# Designing a minibinder against a DUF3253 protein

The target is a DUF3253 domain-containing protein from Ruficoccus, possibly just one domain of it.

Target sequence: MDEAKMRRVIFGVTRERGESGTACPSDAARKISPYKWRALMPQIIGAARRMAADGEIVMVQNGQPVDPATAKGAFRLRLPPGKF

Starting binder, 71 residues: NVVSEEDLSDEELEQIDQDIMERLGMSQDEFDEAFQAVDIDPSKSLVGEVNGQEYVYVNDGGNVELKLLKQ

Predicted structure:
């Protein structure tokens, strides 16, 4: 699947949650494929992690920003400060 | 006693997810987070039921698979 498309959809669903909200990577997967989203999850999670490493989005766990290089487990996504 | 998830329709897969949410009292957001955890962590699993049979989501080889639990 196209990396640029995954990134646009991930950013879009995250932005829909607003400045103070968070989105799950599954929101992006469902946007791309409502019925086959489960199979897309590894790709979407990978793209979201790469976006966070590039500073385009913020990975969040337990309400706190986490480092995409070291964080383990499920995460949510938030807009970076000042990038609305 | 494990079968491939491709033996289930889209409707049956959604019923399993709904059953998981009902069993554990989860919202959709909570289920999504739990599913993501299975995708990332091989020690996690989720068990749901459809048509009187229980299935488990597990991470096998880096991918989430759905397997029939033998009773």
């Amino acid at each position: 699947m196209d990396e640029a498309k995954m990134r646009r959809v991930i950013f879009g669903v995250t932005r829909e949650r607003g400045e103070s909200g968070t989105a799950c990577p599954s929101d992006a997967a469902r946007k791309i494929s409502p019925y086959k989203w489960r199979a897309l999850m590894p790709q979407i999670i990978g793209a979201a992690r790469r976006m966070a490493a590039d500073g385009e989005i913020v990975m969040v766990q337990n309400g706190q920003p986490v480092d995409p290089a070291t964080a383990k487990g499920a995460f949510r996504l938030r807009l970076p400060p000042g990038k609305f | 006693n494990v079968v491939s998830e491709e033996d289930l329709s889209d409707e049956e897969l959604e019923q399993i997810d709904q059953d998981i949410m009902e069993r554990l009292g989860m919202s959709q957001d909570e289920f999504d987070e739990a599913f993501q955890a299975v995708d990332i962590d091989p020690s996690k699993s989720l068990v749901g039921e459809v048509n009187g049979q229980e299935y488990v989501y597990v991470n096998d080889g880096g991918n989430v698979e759905l397997k029939l639990l033998k009773q």

All structures and outcomes here come from computation, and none has been measured in the laboratory.

## The middle of the binder's second helix

What happens with lysine in place of the binder's Phe35, whose ring rests against target Trp37, Arg38 and Met41? The variant is a far poorer predicted binder than its parent, meaning the best design so far, and is dropped. It cannot be placed on the target with confidence. Lysine probably fails to cover the nonpolar surface that suits a ring, and it would bring a positive charge close to Arg38.

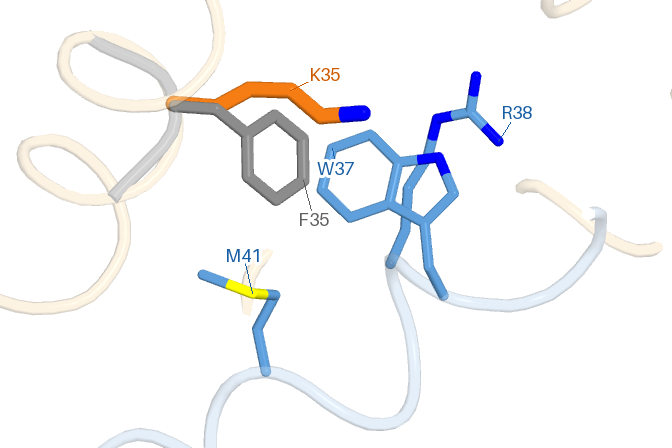
Lysine in place of Phe35 near target Trp37, Arg38 and Met41, with the variant laid onto the parent's pose (old side chain gray, new one orange, target residues blue). Throughout, dashed lines are the polar contacts of just the one model drawn; only those that persist from model to model count as bonds in the text.

How does tryptophan fare in place of Gln36? The glutamine lies against target Pro25, Met41, Ile45 and Ala74 and hydrogen-bonds to the backbone of Phe75. This is a poorer predicted binder, so glutamine stays. Again no reliable bound arrangement emerges. The rigid indole may be too bulky for the site, and is unlikely to reproduce the amide's hydrogen bond.

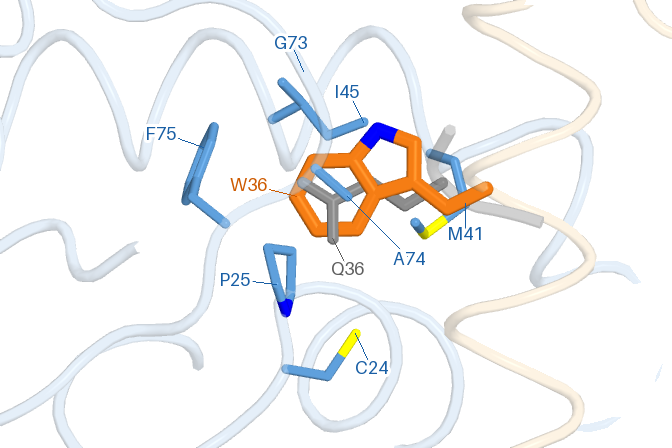
Tryptophan in place of Gln36, with target Pro25, Met41, Ile45, Ala74 and Phe75.

## The first helix and the loop before it

What about glutamine in place of Glu14, which forms a salt bridge with target Arg38? Predicted binding is about the same, and the parent is retained. The neutral amide only grazes Arg38, and binder Phe35 loses touch with target Met41. The salt bridge may be dispensable because binder Asp17 also pairs with this arginine.

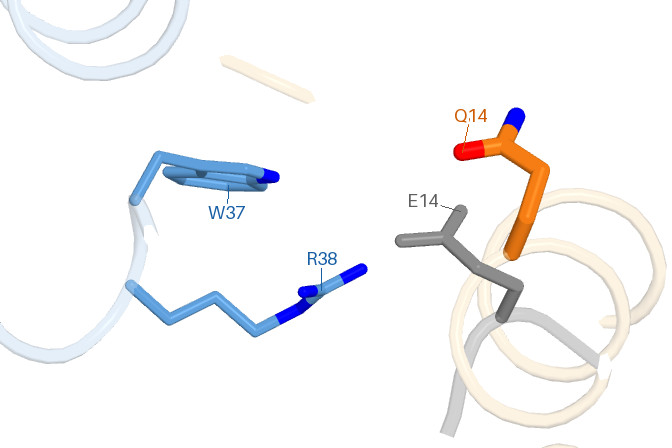
Glutamine in place of Glu14, with target Trp37 and Arg38.

What comes of phenylalanine in place of Glu5, a loop residue with no lasting hold on the target? The result is a better predicted binder, which becomes the parent. The ring settles against target Arg38 and Ala39. Binder Leu13 now reaches Arg38 too, and Gln36 rests against target Phe75. An arginine has a hydrocarbon stem as well as a charged tip, and covering more of it with nonpolar side chains plausibly explains the gain.

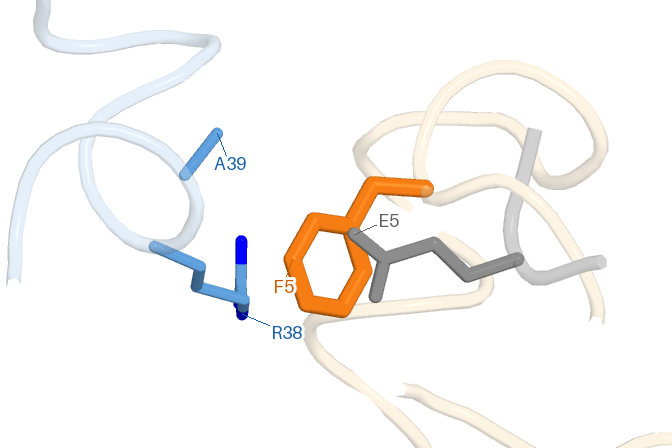
Phenylalanine in place of Glu5 beside target Arg38 and Ala39, with the old binder laid onto the new pose.

Does glutamate in place of Asp10, which leans on target Tyr35, make a difference? The variant is an equally good predicted binder, or nearly so, and is not adopted. Glutamate still meets Tyr35, while binder Gln36 gives up its packing against target Phe75. With the same charge and the same partner, the added length seems to offer little.

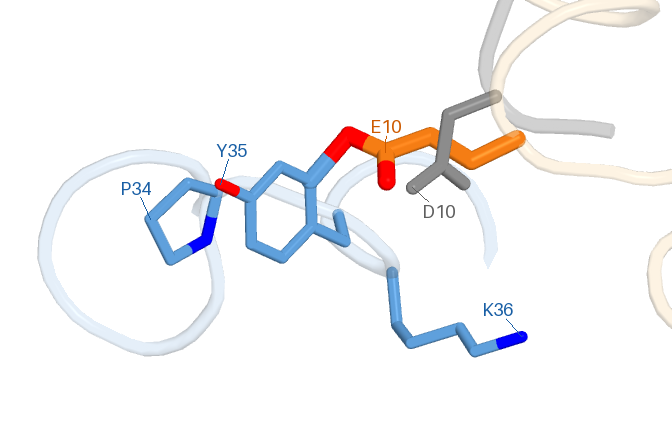
Glutamate in place of Asp10, with target Pro34, Tyr35 and Lys36.

## Around target Pro25, Tyr35 and Arg38

What follows from alanine in place of Gln36, the residue that spans target Pro25, Met41, Ile45, Ala74 and Phe75? A poorer predicted binder results, and the parent stands. Alanine just brushes Met41 and Ile45 and cannot make the hydrogen bond to Phe75. Binder Asp39 picks up target Met41, but Leu13 leaves target Arg38 and Asp32 loses its hydrogen bond to target Ser26. A methyl group probably leaves this site underfilled.

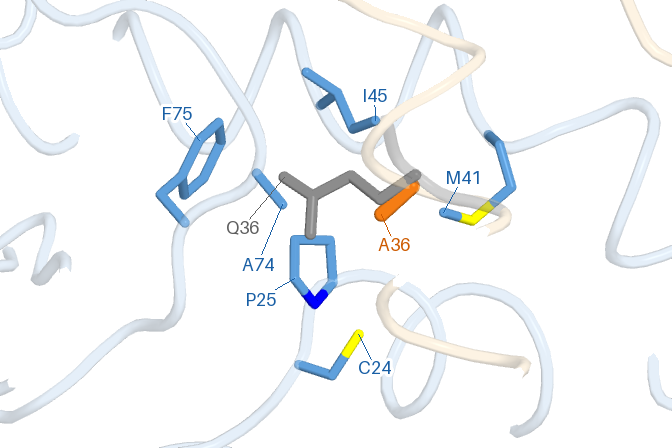
Alanine in place of Gln36, with target Pro25, Met41, Ile45, Ala74 and Phe75.

How does the design respond to phenylalanine in place of Leu13, which sits against target Arg38? It becomes a poorer predicted binder, so leucine is kept. The ring touches the same arginine, and the contacts alone do not explain the loss. A flat, rigid side chain may fit less comfortably here than a branched one.

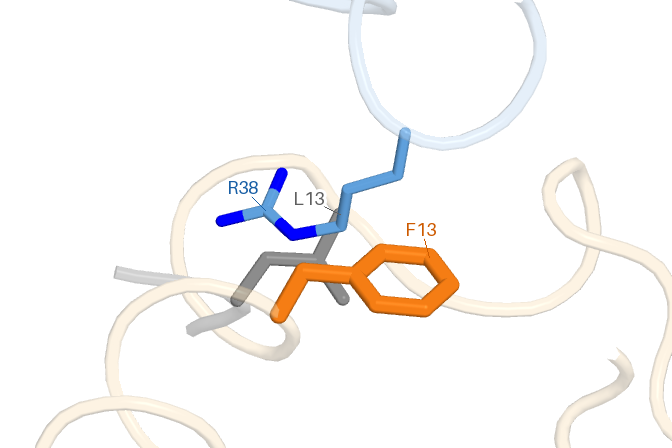
Phenylalanine in place of Leu13, with target Arg38.

And serine in place of Gln36, whose amide reaches the backbone of target Phe75 from among Pro25, Met41, Ile45 and Ala74? This variant is a poorer predicted binder and is set aside. Serine keeps only Pro25, and the binder shifts on the target. Binder Phe5 and Leu13 now touch target Lys36, and Glu33 pairs with target Arg76, while Leu13 leaves target Arg38 and Asp39 leaves target Pro42. Together with tryptophan and alanine, this suggests that the site needs glutamine's particular combination of reach, slenderness and hydrogen bonding.

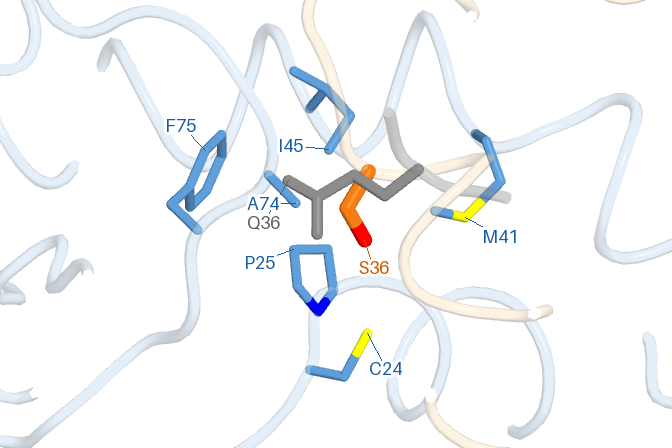
Serine in place of Gln36, with target Pro25, Met41, Ile45, Ala74 and Phe75.

What is the effect of leucine in place of Tyr57, a strand residue that both lies against target Arg38 and hydrogen-bonds to it? The mutation makes a poorer predicted binder and is not kept. Leucine has no persistent contact with the target, although binder Asp32 gains one with target Cys24. Tyrosine's length and hydroxyl probably both help it engage the arginine, but this variant cannot separate the two.

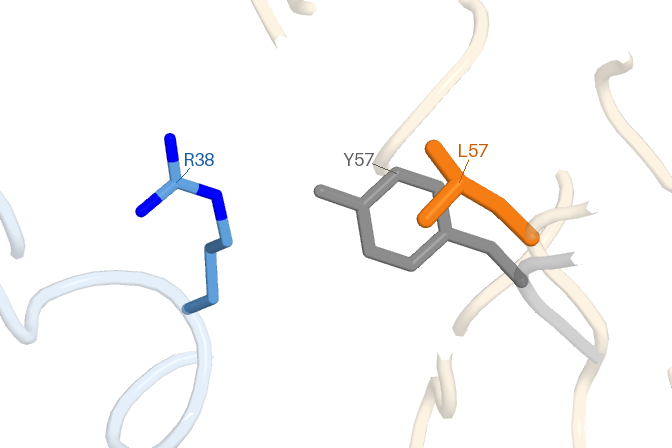
Leucine in place of Tyr57, with target Arg38.

What does asparagine do in place of Asp10, next to target Tyr35? It gives a better predicted binder and is carried forward alongside Phe5. Asparagine rests on Tyr35 just as aspartate does, so the contacts do not account for the gain. Since glutamate changes little here, removing the charge may be what counts: a neutral amide is generally easier to shield from water than a carboxylate.

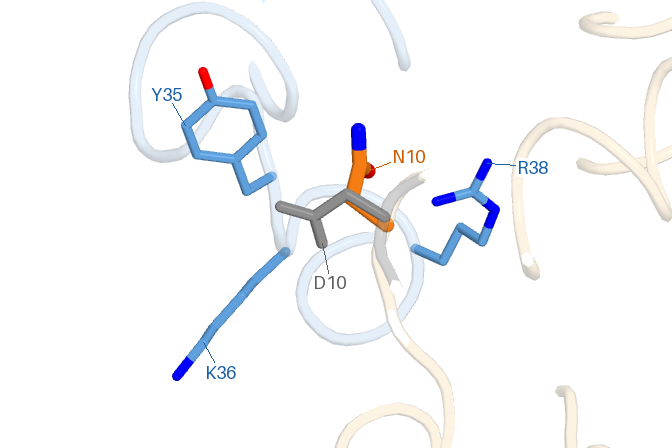
Asparagine in place of Asp10, with target Tyr35, Lys36 and Arg38.

## Along the second helix

How does leucine behave in place of Glu33, which only skims target Ala74? The variant is neither a better nor a poorer predicted binder to any clear degree, and glutamate remains. Leucine does make fuller contact with Ala74. One small patch, probably at the rim of the interface, appears too little to matter.

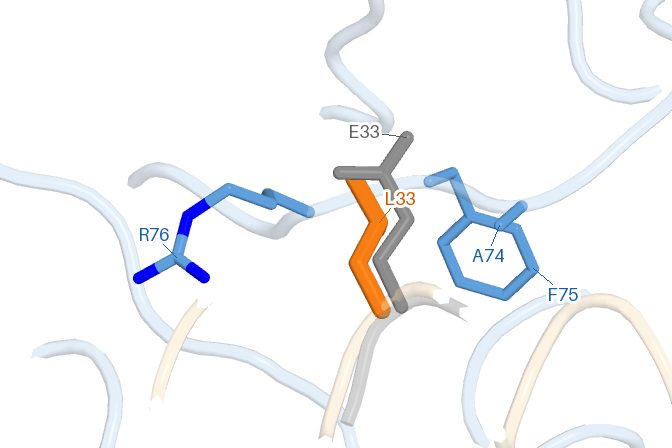
Leucine in place of Glu33, with target Ala74, Phe75 and Arg76.

What happens with alanine in place of Asp39, which presses against target Pro42 and Ile45? This is a far better predicted binder, and it takes over as the parent. Alanine keeps the contact with Pro42 but not with Ile45, and binder Val64 replaces binder Asn63 against Pro42. The likely reason is that a carboxylate is costly to bury against nonpolar residues that cannot offset its charge. Alanine removes that cost and also favors a helix.

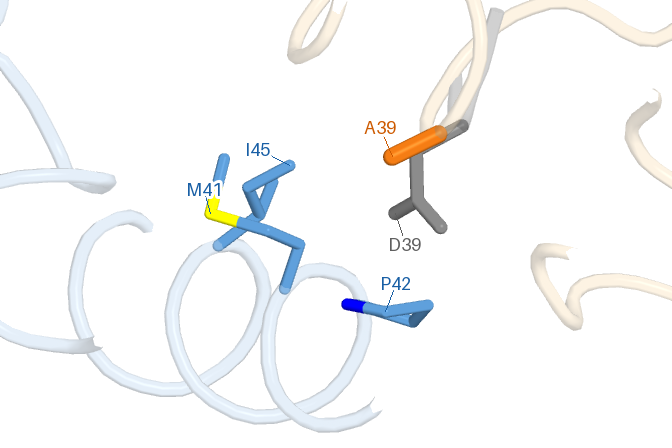
Alanine in place of Asp39, with target Met41, Pro42 and Ile45.

Does it matter if glutamate stands in place of Asp29, which has no stable target contact in this parent? Predicted binding hardly moves, and the mutation is left behind. The longer side chain does form a salt bridge with target Arg76. Such pairs often contribute little when exposed, because water already satisfies both charges.

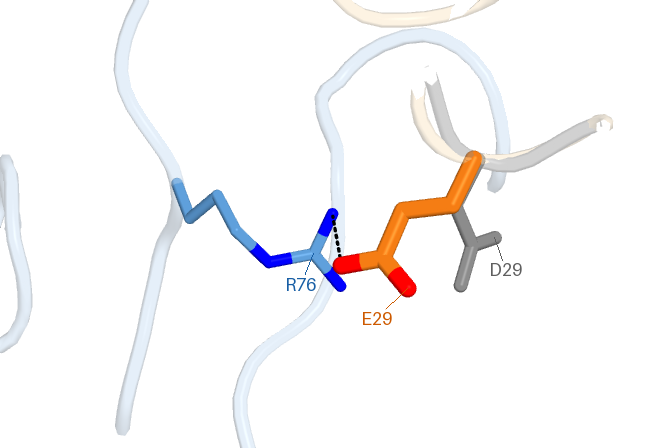
Glutamate in place of Asp29, with target Arg76.

## The binder's outer surface and the patch at target Ser26

What about serine in place of Asp19, a first-helix residue that stays clear of the target? The variant is a comparable predicted binder, so the parent is unchanged. Serine makes no regular contact either, which suggests that this charge is too remote to influence the interface.

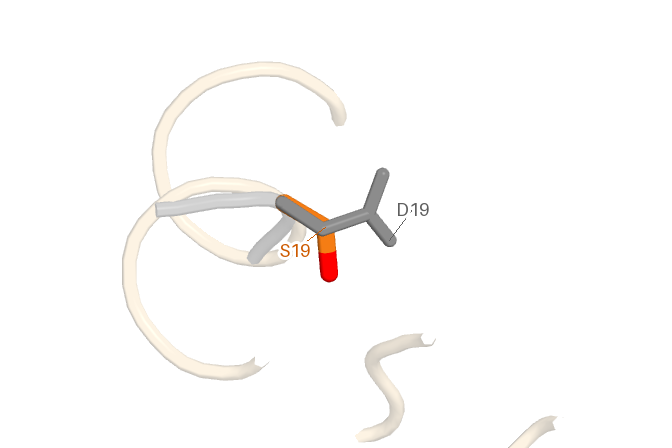
Serine in place of Asp19, with no target residue near enough to draw.

How does glutamate fare in place of Asp32? The aspartate nestles against target Ser26, hydrogen-bonds to it and forms a salt bridge with Arg30, despite the like charge of target Asp27 nearby. The variant is a poorer predicted binder and is discarded. Glutamate keeps the hydrogen bond and the salt bridge and is still near Asp27, but loses the close packing against Ser26. Its extra methylene probably makes the fit less snug.

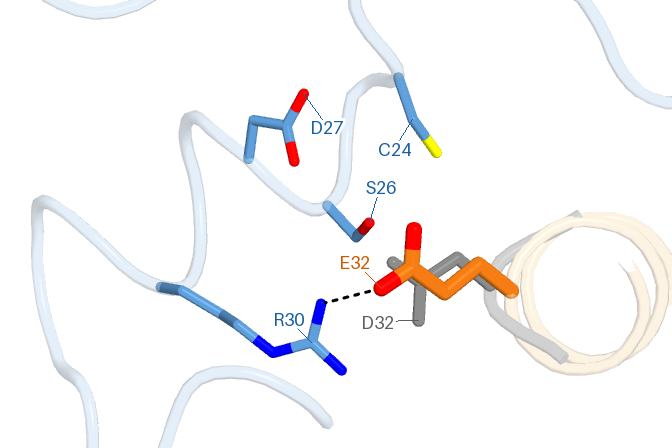
Glutamate in place of Asp32, with target Cys24, Ser26, Asp27 and Arg30.

What comes of glutamate in place of Gly25, a loop residue that does not engage the target? It yields much the same predicted binder, and glycine stays. The new carboxylate finds no target partner and presumably faces water.

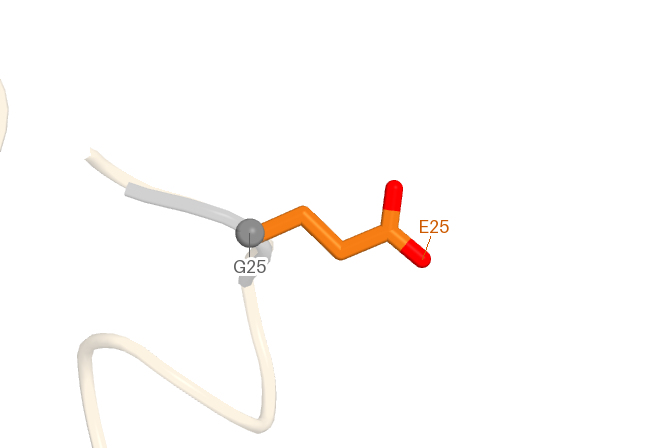
Glutamate in place of Gly25, with no target residue near enough to draw.

What does glutamine do in place of Leu24, a first-helix residue lying away from the target? The variant is about as good a predicted binder as the parent and is not taken up. Glutamine also stays out of the interface. Binder Gln36 regains its packing against target Phe75, a contact that seems to come and go with little consequence.

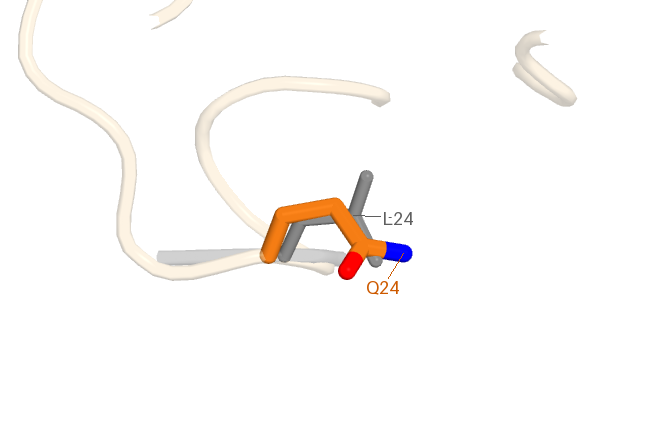
Glutamine in place of Leu24, with no target residue near enough to draw.

And threonine in place of Ser43, in a loop and without a consistent target contact? Predicted binding is essentially unchanged, and serine is retained. Threonine likewise stays off the target, so its extra methyl group apparently has nothing there to cover.

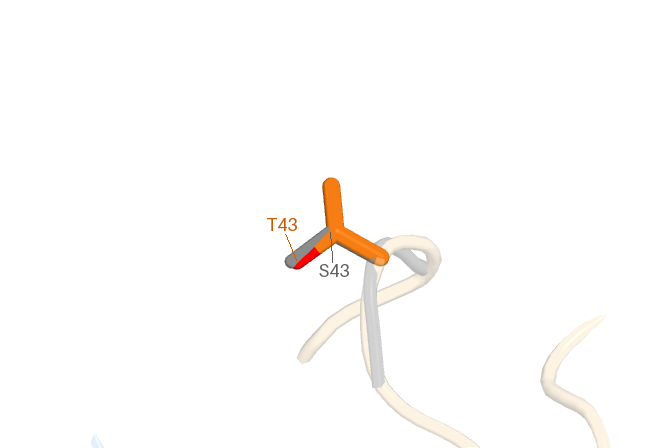
Threonine in place of Ser43, with no target residue near enough to draw.

## The whole interface

The best design overall carries phenylalanine in place of Glu5, asparagine in place of Asp10 and alanine in place of Asp39. It is a far better predicted binder than the starting design, and its interface is modelled with confidence.

Final sequence: NVVSFEDLSNEELEQIDQDIMERLGMSQDEFDEAFQAVAIDPSKSLVGEVNGQEYVYVNDGGNVELKLLKQ

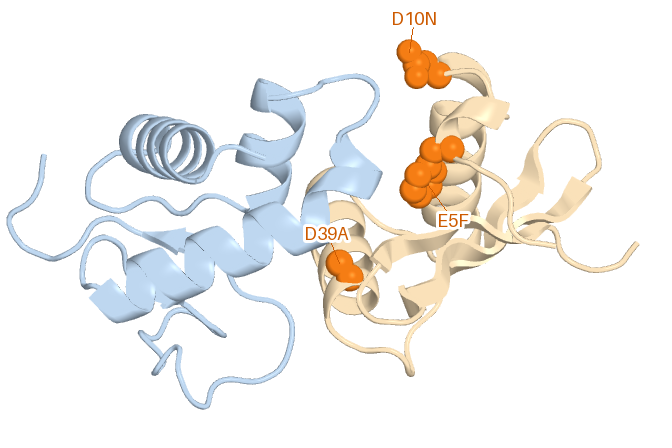
The final complex, with the target pale blue, the binder pale orange and the side chains that differ from the start as orange spheres.

## What this target wants from a binder

The predictions favor a helix laid across the target's Trp37, Met41, Pro42 and Ile45. On the binder, that means an aromatic ring at position 35, glutamine at 36 to reach the backbone of target Phe75, and a small nonpolar residue at 39. A short acid at 32 suits target Ser26 and Arg30. Binder Phe31, Ile40 and Val64 add nonpolar contacts, though no variant tests them.

Target Arg38 is the other focus. The predictions favor surrounding it with the binder's Phe5, Leu13, Phe35 and hydrogen-bonding Tyr57. Binder Glu14 and Asp17 pair with its charge, although Glu14 can be made neutral at little predicted cost. Beside target Tyr35, a neutral amide at binder position 10 is preferred to either acid.

The predictions argue against a charged side chain at binder position 35 or 39, a much larger or smaller one at 36, a longer acid at 32, a ring at 13 and leucine at 57. An extra salt bridge from position 29, a nonpolar contact from 33 and the mutations tried away from the interface bring no clear predicted benefit.